# Fitting a helical minibinder to the loops of a blue copper domain

This site poses a problem of mixed chemistry. It is built mostly from loops, where aromatic and aliphatic side chains lie among exposed backbone groups and positively charged lysine and arginine. A binder has to cover the greasy parts without leaving polar groups buried and unpaired.

The target is a blue (type 1) copper domain-containing protein from Oligoflexus, possibly just one domain of it, and the binder has 94 residues. All structures and binding effects here are computed predictions, not measurements.

Target sequence: MKRFLVILPLVITPFAFAKDHIITQKGKAFSESEITLAPGDNLIFKNDDDTSHNVFSAVEPMKFNLGIQKPGSEASHKFDSAGVAELRCAIHPKMKIKVTVK

Starting binder: QQQQEQEEEFMIFIIEQILQALEQIKGGSPEDAKAARRVLKSLIRNNFSDSEQWREVYKKIDRFLPPIDEDDDEKSLKKMEKYFKKVLEKLEEQ

At the start, binder helix 1 lays F10, F13 and I14 across the surface around target F56, A58 and A90. Helix 2 brings L43, N46 and N47 to the target's A90–P93 loop. Binder E9 and D32 form salt bridges with target K63 and K70, respectively. Each design below is made from the working design, meaning the best so far, and compared with it. Mutations always refer to the binder.

## Helix 1 and the asparagines of helix 2

With E7Y, predicted binding weakens. Binder E7, early in helix 1, only grazes target R88, and the tyrosine version cannot be placed on the target with confidence. Losing a negative charge near an arginine may matter, but so faint a contact does not really explain the result.

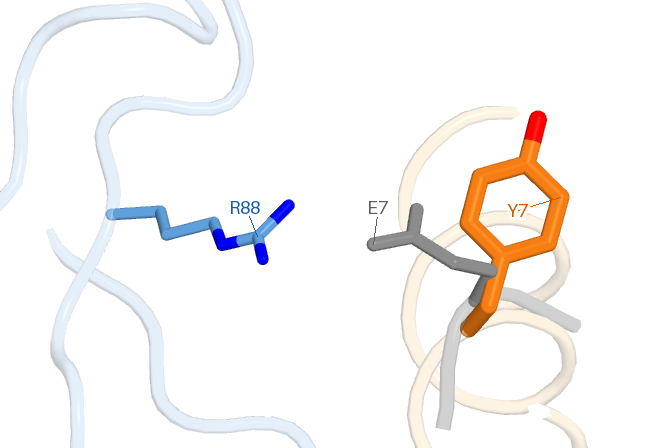
E7Y near target R88, overlaid on the earlier pose, with the old side chain gray, the new one orange and target residues blue. Throughout, dashed lines are the polar contacts of just the one model drawn; the discussion ignores those that don't recur across predictions.

F10V together with N47S lowers the expected affinity. Binder F10 rests against target F56, A58 and R88, while N47 hydrogen bonds to the backbone of target A90 and touches P93. Both replacements are shorter, and no reliable binding mode emerges. Since they disturb both helices at once, neither can be singled out.

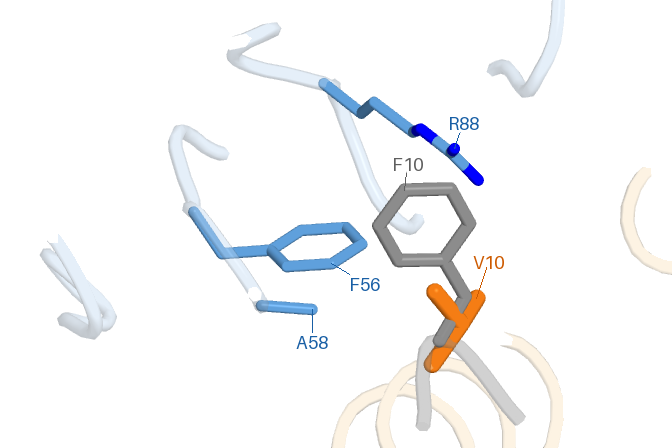
F10V with target F56, A58 and R88.

I14F is a predicted loss for binding. The binder's isoleucine in helix 1 sits on target A90, and with phenylalanine the placement becomes uncertain. Alanine leaves its neighbors close to the backbone, so a rigid ring may have little room there.

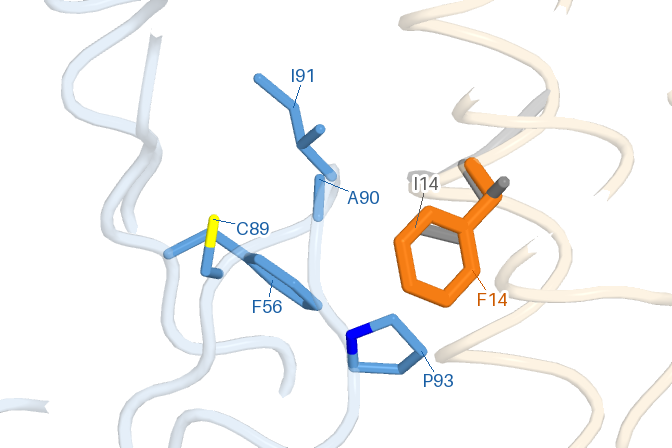
I14F overlaid on the earlier pose, among target F56, C89, A90, I91 and P93.

With N47I, modelled binding gets weaker. Isoleucine could in principle cover target P93, but its side chain cannot replace the asparagine's hydrogen bond to the A90 backbone. The complex is no longer well defined, suggesting that this loop needs a polar partner.

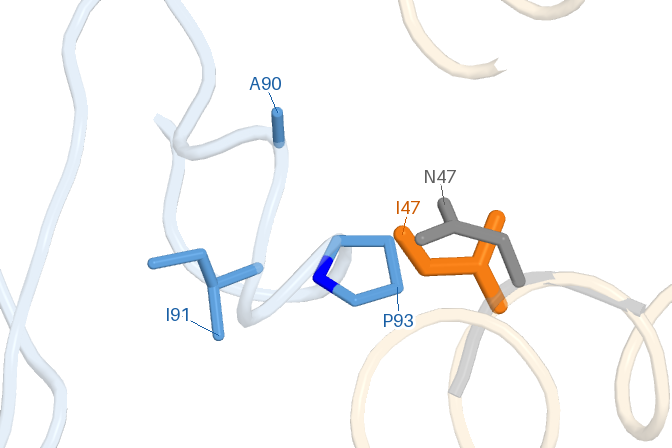
N47I overlaid on the earlier pose, beside target A90, I91 and P93.

N46D reduces predicted affinity for the target. Binder N46 hydrogen bonds to the backbone of target I91 and leans on P93, whereas the aspartate version finds no dependable fit. Aspartate has nearly the same shape but trades the amide's donor group for a negative charge. If the partner is a backbone carbonyl, that would replace a hydrogen bond with repulsion.

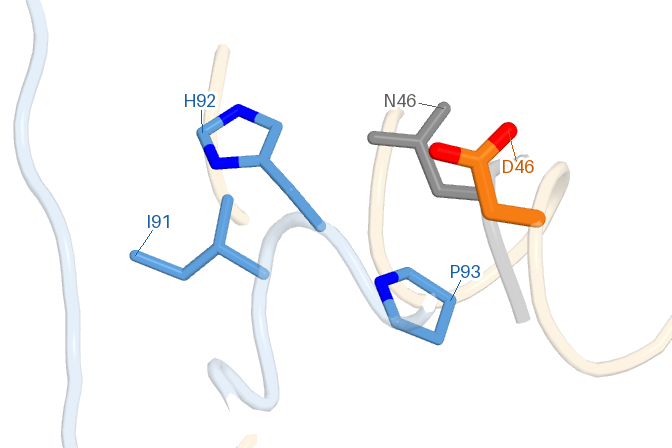
N46D beside target I91, H92 and P93.

The pair E9K and F13W is a computed loss for binding. Binder E9 pairs with target K63, and F13 spreads over F56, A58, K63 and N65. Lysine would bring like charges together, and tryptophan needs more room than phenylalanine. Either could account for the unresolved placement. The starting sequence remains the working design.

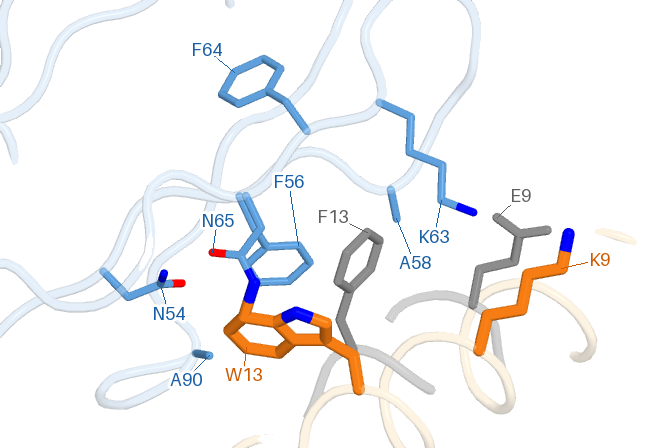
F13W and E9K around target N54, F56, A58, K63, F64, N65 and A90.

## The face and flank of helix 1

With F10K, predicted binding holds steady. Lysine still lies against target F56, presumably through its hydrocarbon stem, but gives up the packing on A58 and R88 and brings its positive charge close to that arginine. Meanwhile, binder F13 picks up target F64, and binder Q17 settles against N54 and G67. Those gains may offset the costs, and an aromatic ring seems dispensable at position 10. The mutation is not kept.

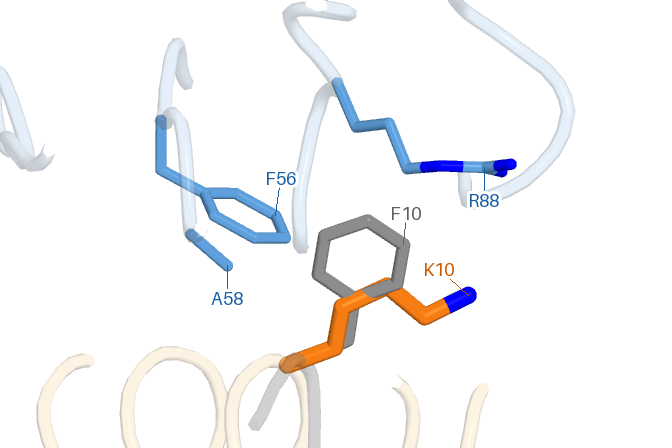
F10K with target F56, A58 and R88.

I14M weakens the modelled affinity. Methionine is as nonpolar a substitute as one could reasonably ask for at this size, yet the contact with target A90 gives way to an uncertain complex. Taken with I14F, this suggests that the compact, branched shape of isoleucine matters, whether for meeting the target or for supporting the binder's own helices.

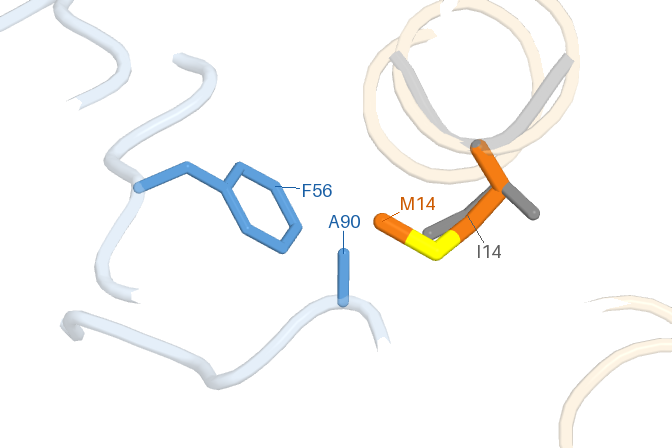
I14M overlaid on the earlier pose, near target F56 and A90.

Q6L is binding-neutral in the prediction. Binder Q6, near the start of helix 1, skims target V59, and leucine only brushes V59 and E86. A hydrophobic side chain pays off when it gets buried, and this one probably lies too far out. The working design keeps Q6.

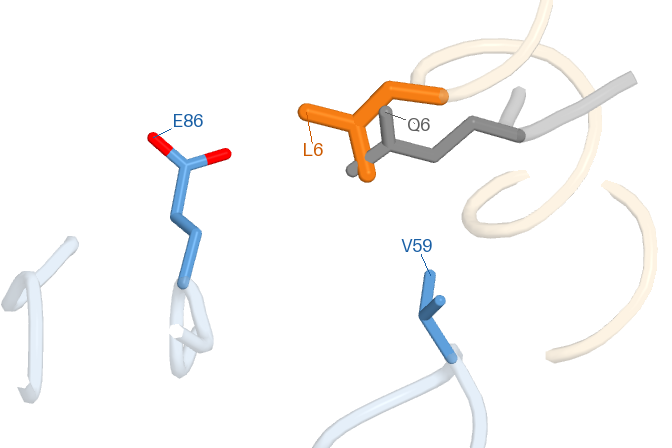
Q6L near target V59 and E86.

## Helix 2 against the A90–P93 loop

With N47T, computed binding weakens. Threonine can hydrogen bond, but its hydroxyl sits closer to the helix than asparagine's amide and may not reach the target's A90 backbone. As with isoleucine, no trustworthy arrangement is found, so polarity alone seems insufficient.

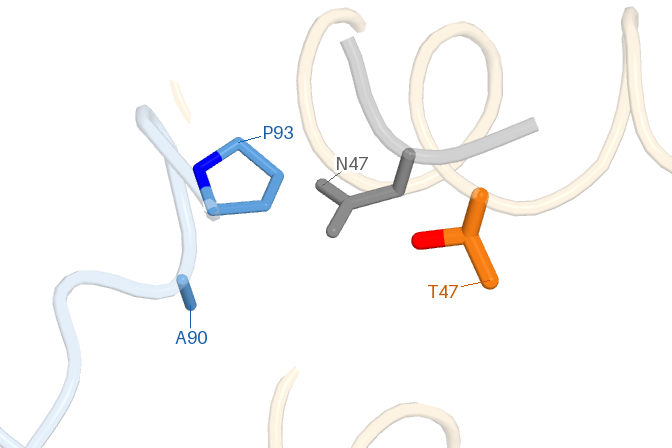
N47T beside target A90 and P93.

N46L lowers predicted affinity. Leucine is roughly the size of asparagine and might suit target P93, but it offers nothing to the I91 backbone, and the binder's position becomes doubtful. Aspartate and leucine both lack a side-chain donor, which is a plausible common cause.

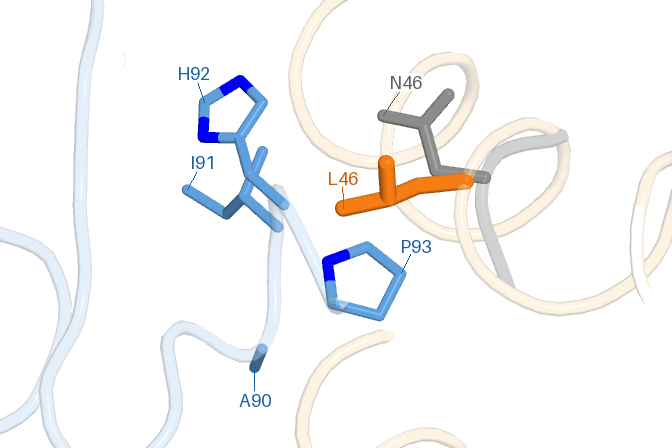
N46L overlaid on the earlier pose, beside target A90, I91, H92 and P93.

S42D is a predicted gain for binding. Binder position 42, a turn before N46, makes only glancing contact with target I91 as either serine or aspartate. The contacts therefore leave the improvement unexplained, though an effect on the binder's own helix is possible. S42D goes into the working design.

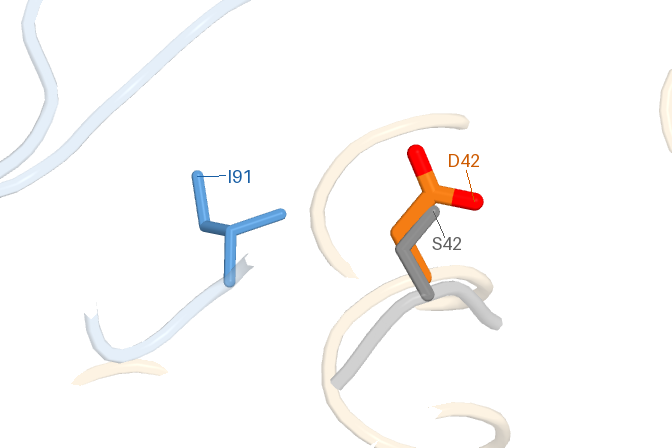
S42D next to target I91.

With N46S, expected binding weakens sharply. In the updated working design, N46 still hydrogen bonds to the target's I91 backbone, while the serine version has no convincing docked position. Serine has a donor but is probably too short to deliver it. All the substitutions at 46 are consistent with a need for both the reach and the chemistry of the amide, so asparagine stays.

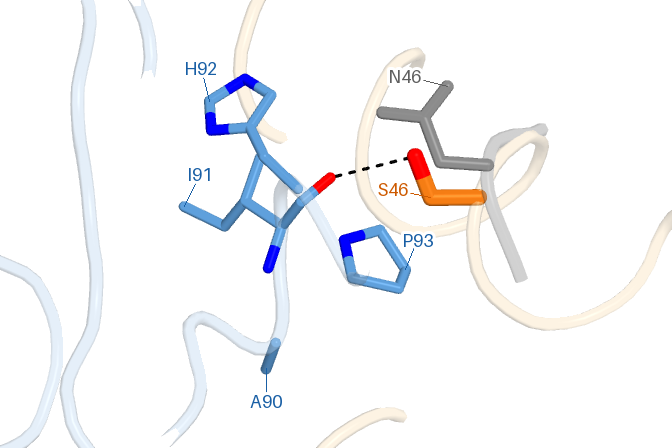
N46S beside target A90, I91, H92 and P93.

## Helix 1 from F56 to I68

F13V greatly improves predicted affinity. Binder F13 lies against target F56, A58 and K63 in the working design, and valine keeps only the F56 contact. Over on helix 2, N46 regains the packing on target P93 that it had at the start.

My inference is that the ring is bulkier than this spot comfortably allows, and that trimming it lets both helices seat better. That would also fit the earlier design containing F13W, though E9K confounds that case. Touching more of the target need not mean fitting it better. F13V joins S42D in the working design.

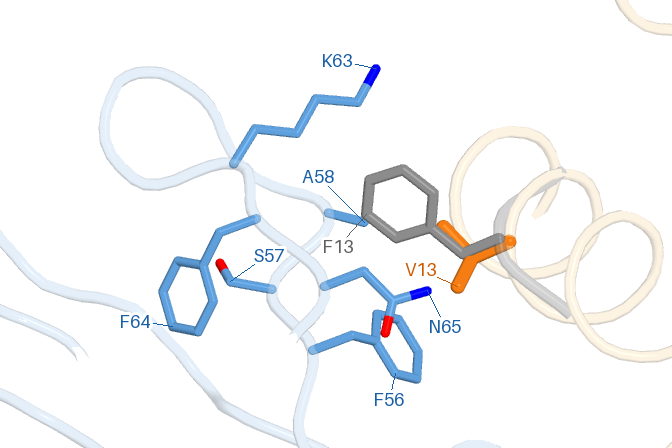
F13V among target F56, S57, A58, K63, F64 and N65.

F10I combined with Q17V is a further modelled gain. At binder position 10, isoleucine keeps the packing on target F56 and lets go of R88. At 17, glutamine hovers loosely near target N54, N65, G67, I68 and A90, whereas valine makes firm nonpolar contact with I68 and A90.

The neighbors respond too. Binder V13 now meets target N65, and binder Q20 rests on I68 and hydrogen bonds to its backbone. Compact, branched side chains may let this face of the helix lie closer to the loops, although the credit cannot be divided between the mutations. Both are carried forward.

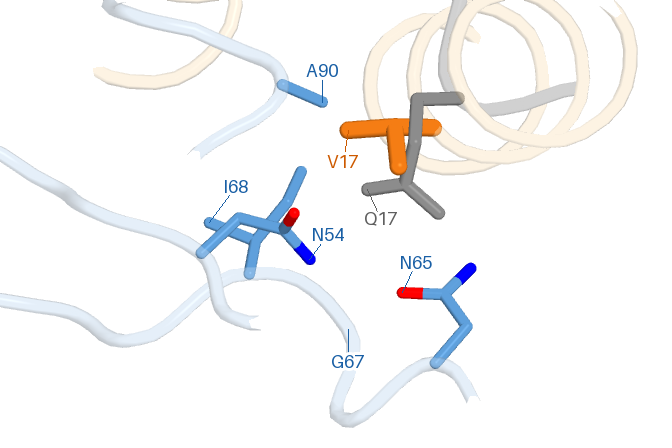
Q17V among target N54, N65, G67, I68 and A90.

With E9M and V17P, predicted binding drops steeply. Methionine cannot keep binder E9's salt bridge to target K63. Proline replaces the valine that covers target I68 and A90, and with no backbone NH it also tends to kink a helix. The complex loses definition and either mutation could be responsible, so neither is kept.

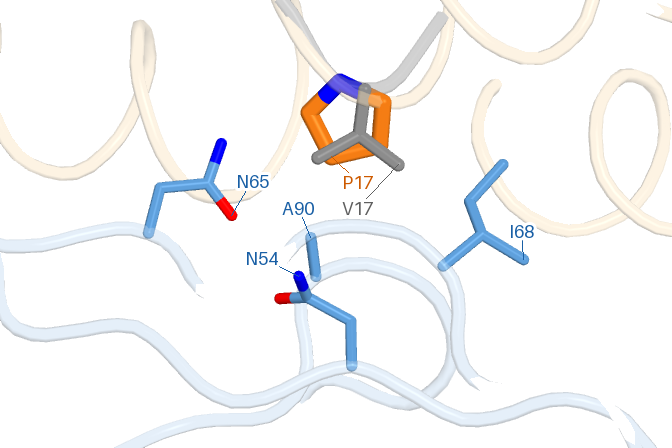
V17P overlaid on the earlier pose, near target N54, N65, I68 and A90.

## Around K70 and along helix 1

D32E leaves computed affinity about where it is. Aspartate and glutamate at this helix 2 position both form the salt bridge to target K70, whose flexible side chain can probably absorb the difference in length. The working design retains D32.

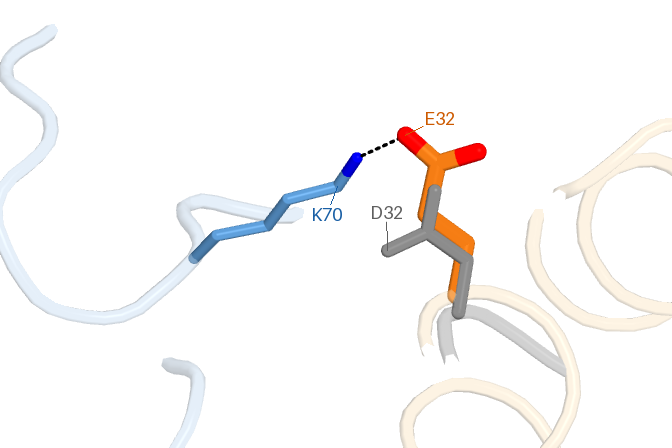
D32E with target K70.

I10G with Q20L is a predicted loss for binding. Glycine gives up isoleucine's packing on target F56, remaining only marginally near F56, A58 and R88, and it is also a poor helix former. Binder Q20 lies against target G67 and I68 and hydrogen bonds to the I68 backbone, but leucine loses that bond and scarcely reaches either residue. Both spots loosen, and their shares of the loss cannot be separated.

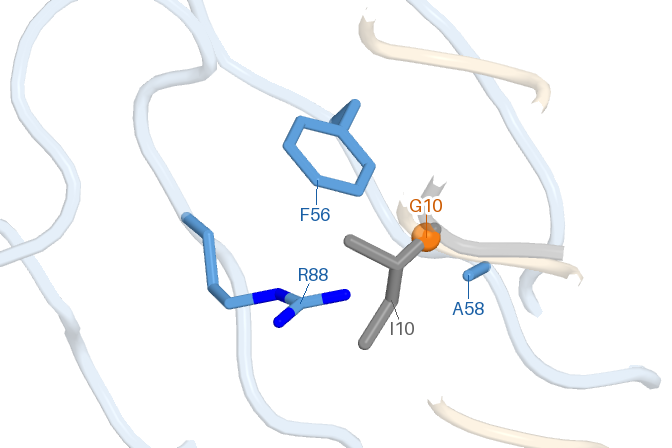
I10G near target F56, A58 and R88.

## What this target wants from a binder

The best design overall carries F10I, F13V, Q17V and S42D. Its predicted binding is far better than that of the starting design, and its interface is modelled with confidence.

Final binder: QQQQEQEEEIMIVIIEVILQALEQIKGGSPEDAKAARRVLKDLIRNNFSDSEQWREVYKKIDRFLPPIDEDDDEKSLKKMEKYFKKVLEKLEEQ

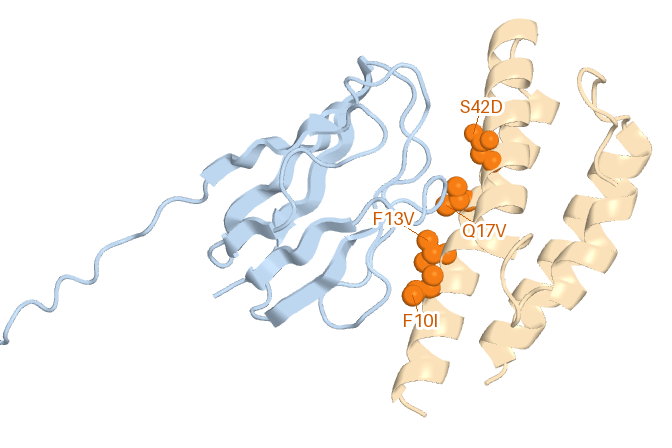
The final complex, with the target pale blue, the binder pale orange and side chains that differ from the start as orange spheres.

On helix 1, the predictions favor compact, branched nonpolar side chains: I10 on target F56, V13 on F56 and N65, and V17 on I68 and A90. Shrinking position 13 has the clearest individual support, while I10 and V17 are supported as a pair. Isoleucine is preferred to phenylalanine or methionine at 14, although it is not among the main final contacts. Q20 extends this face with a hydrogen bond to the target's I68 backbone.

On helix 2, binder V39 and L43 cover target I91, with L43 also on A90, though neither was varied. The predictions favor asparagine at both 46 and 47, bonding to the target's I91 and A90 backbones, respectively, and every replacement tried fares worse. Aspartate at 42 is favored for reasons the contacts do not reveal.

Binder acids complement the target's lysines, with E9 facing K63 and either aspartate or glutamate at 32 facing K70. The case for E9 is less certain, because it was only changed alongside other mutations.

The predictions argue against aromatic bulk at 7, 13 and 14, and against giving up the amides at 46 and 47. On the weaker evidence of paired mutations, they also discourage proline or glycine in the binding face of helix 1 and leucine in place of Q20.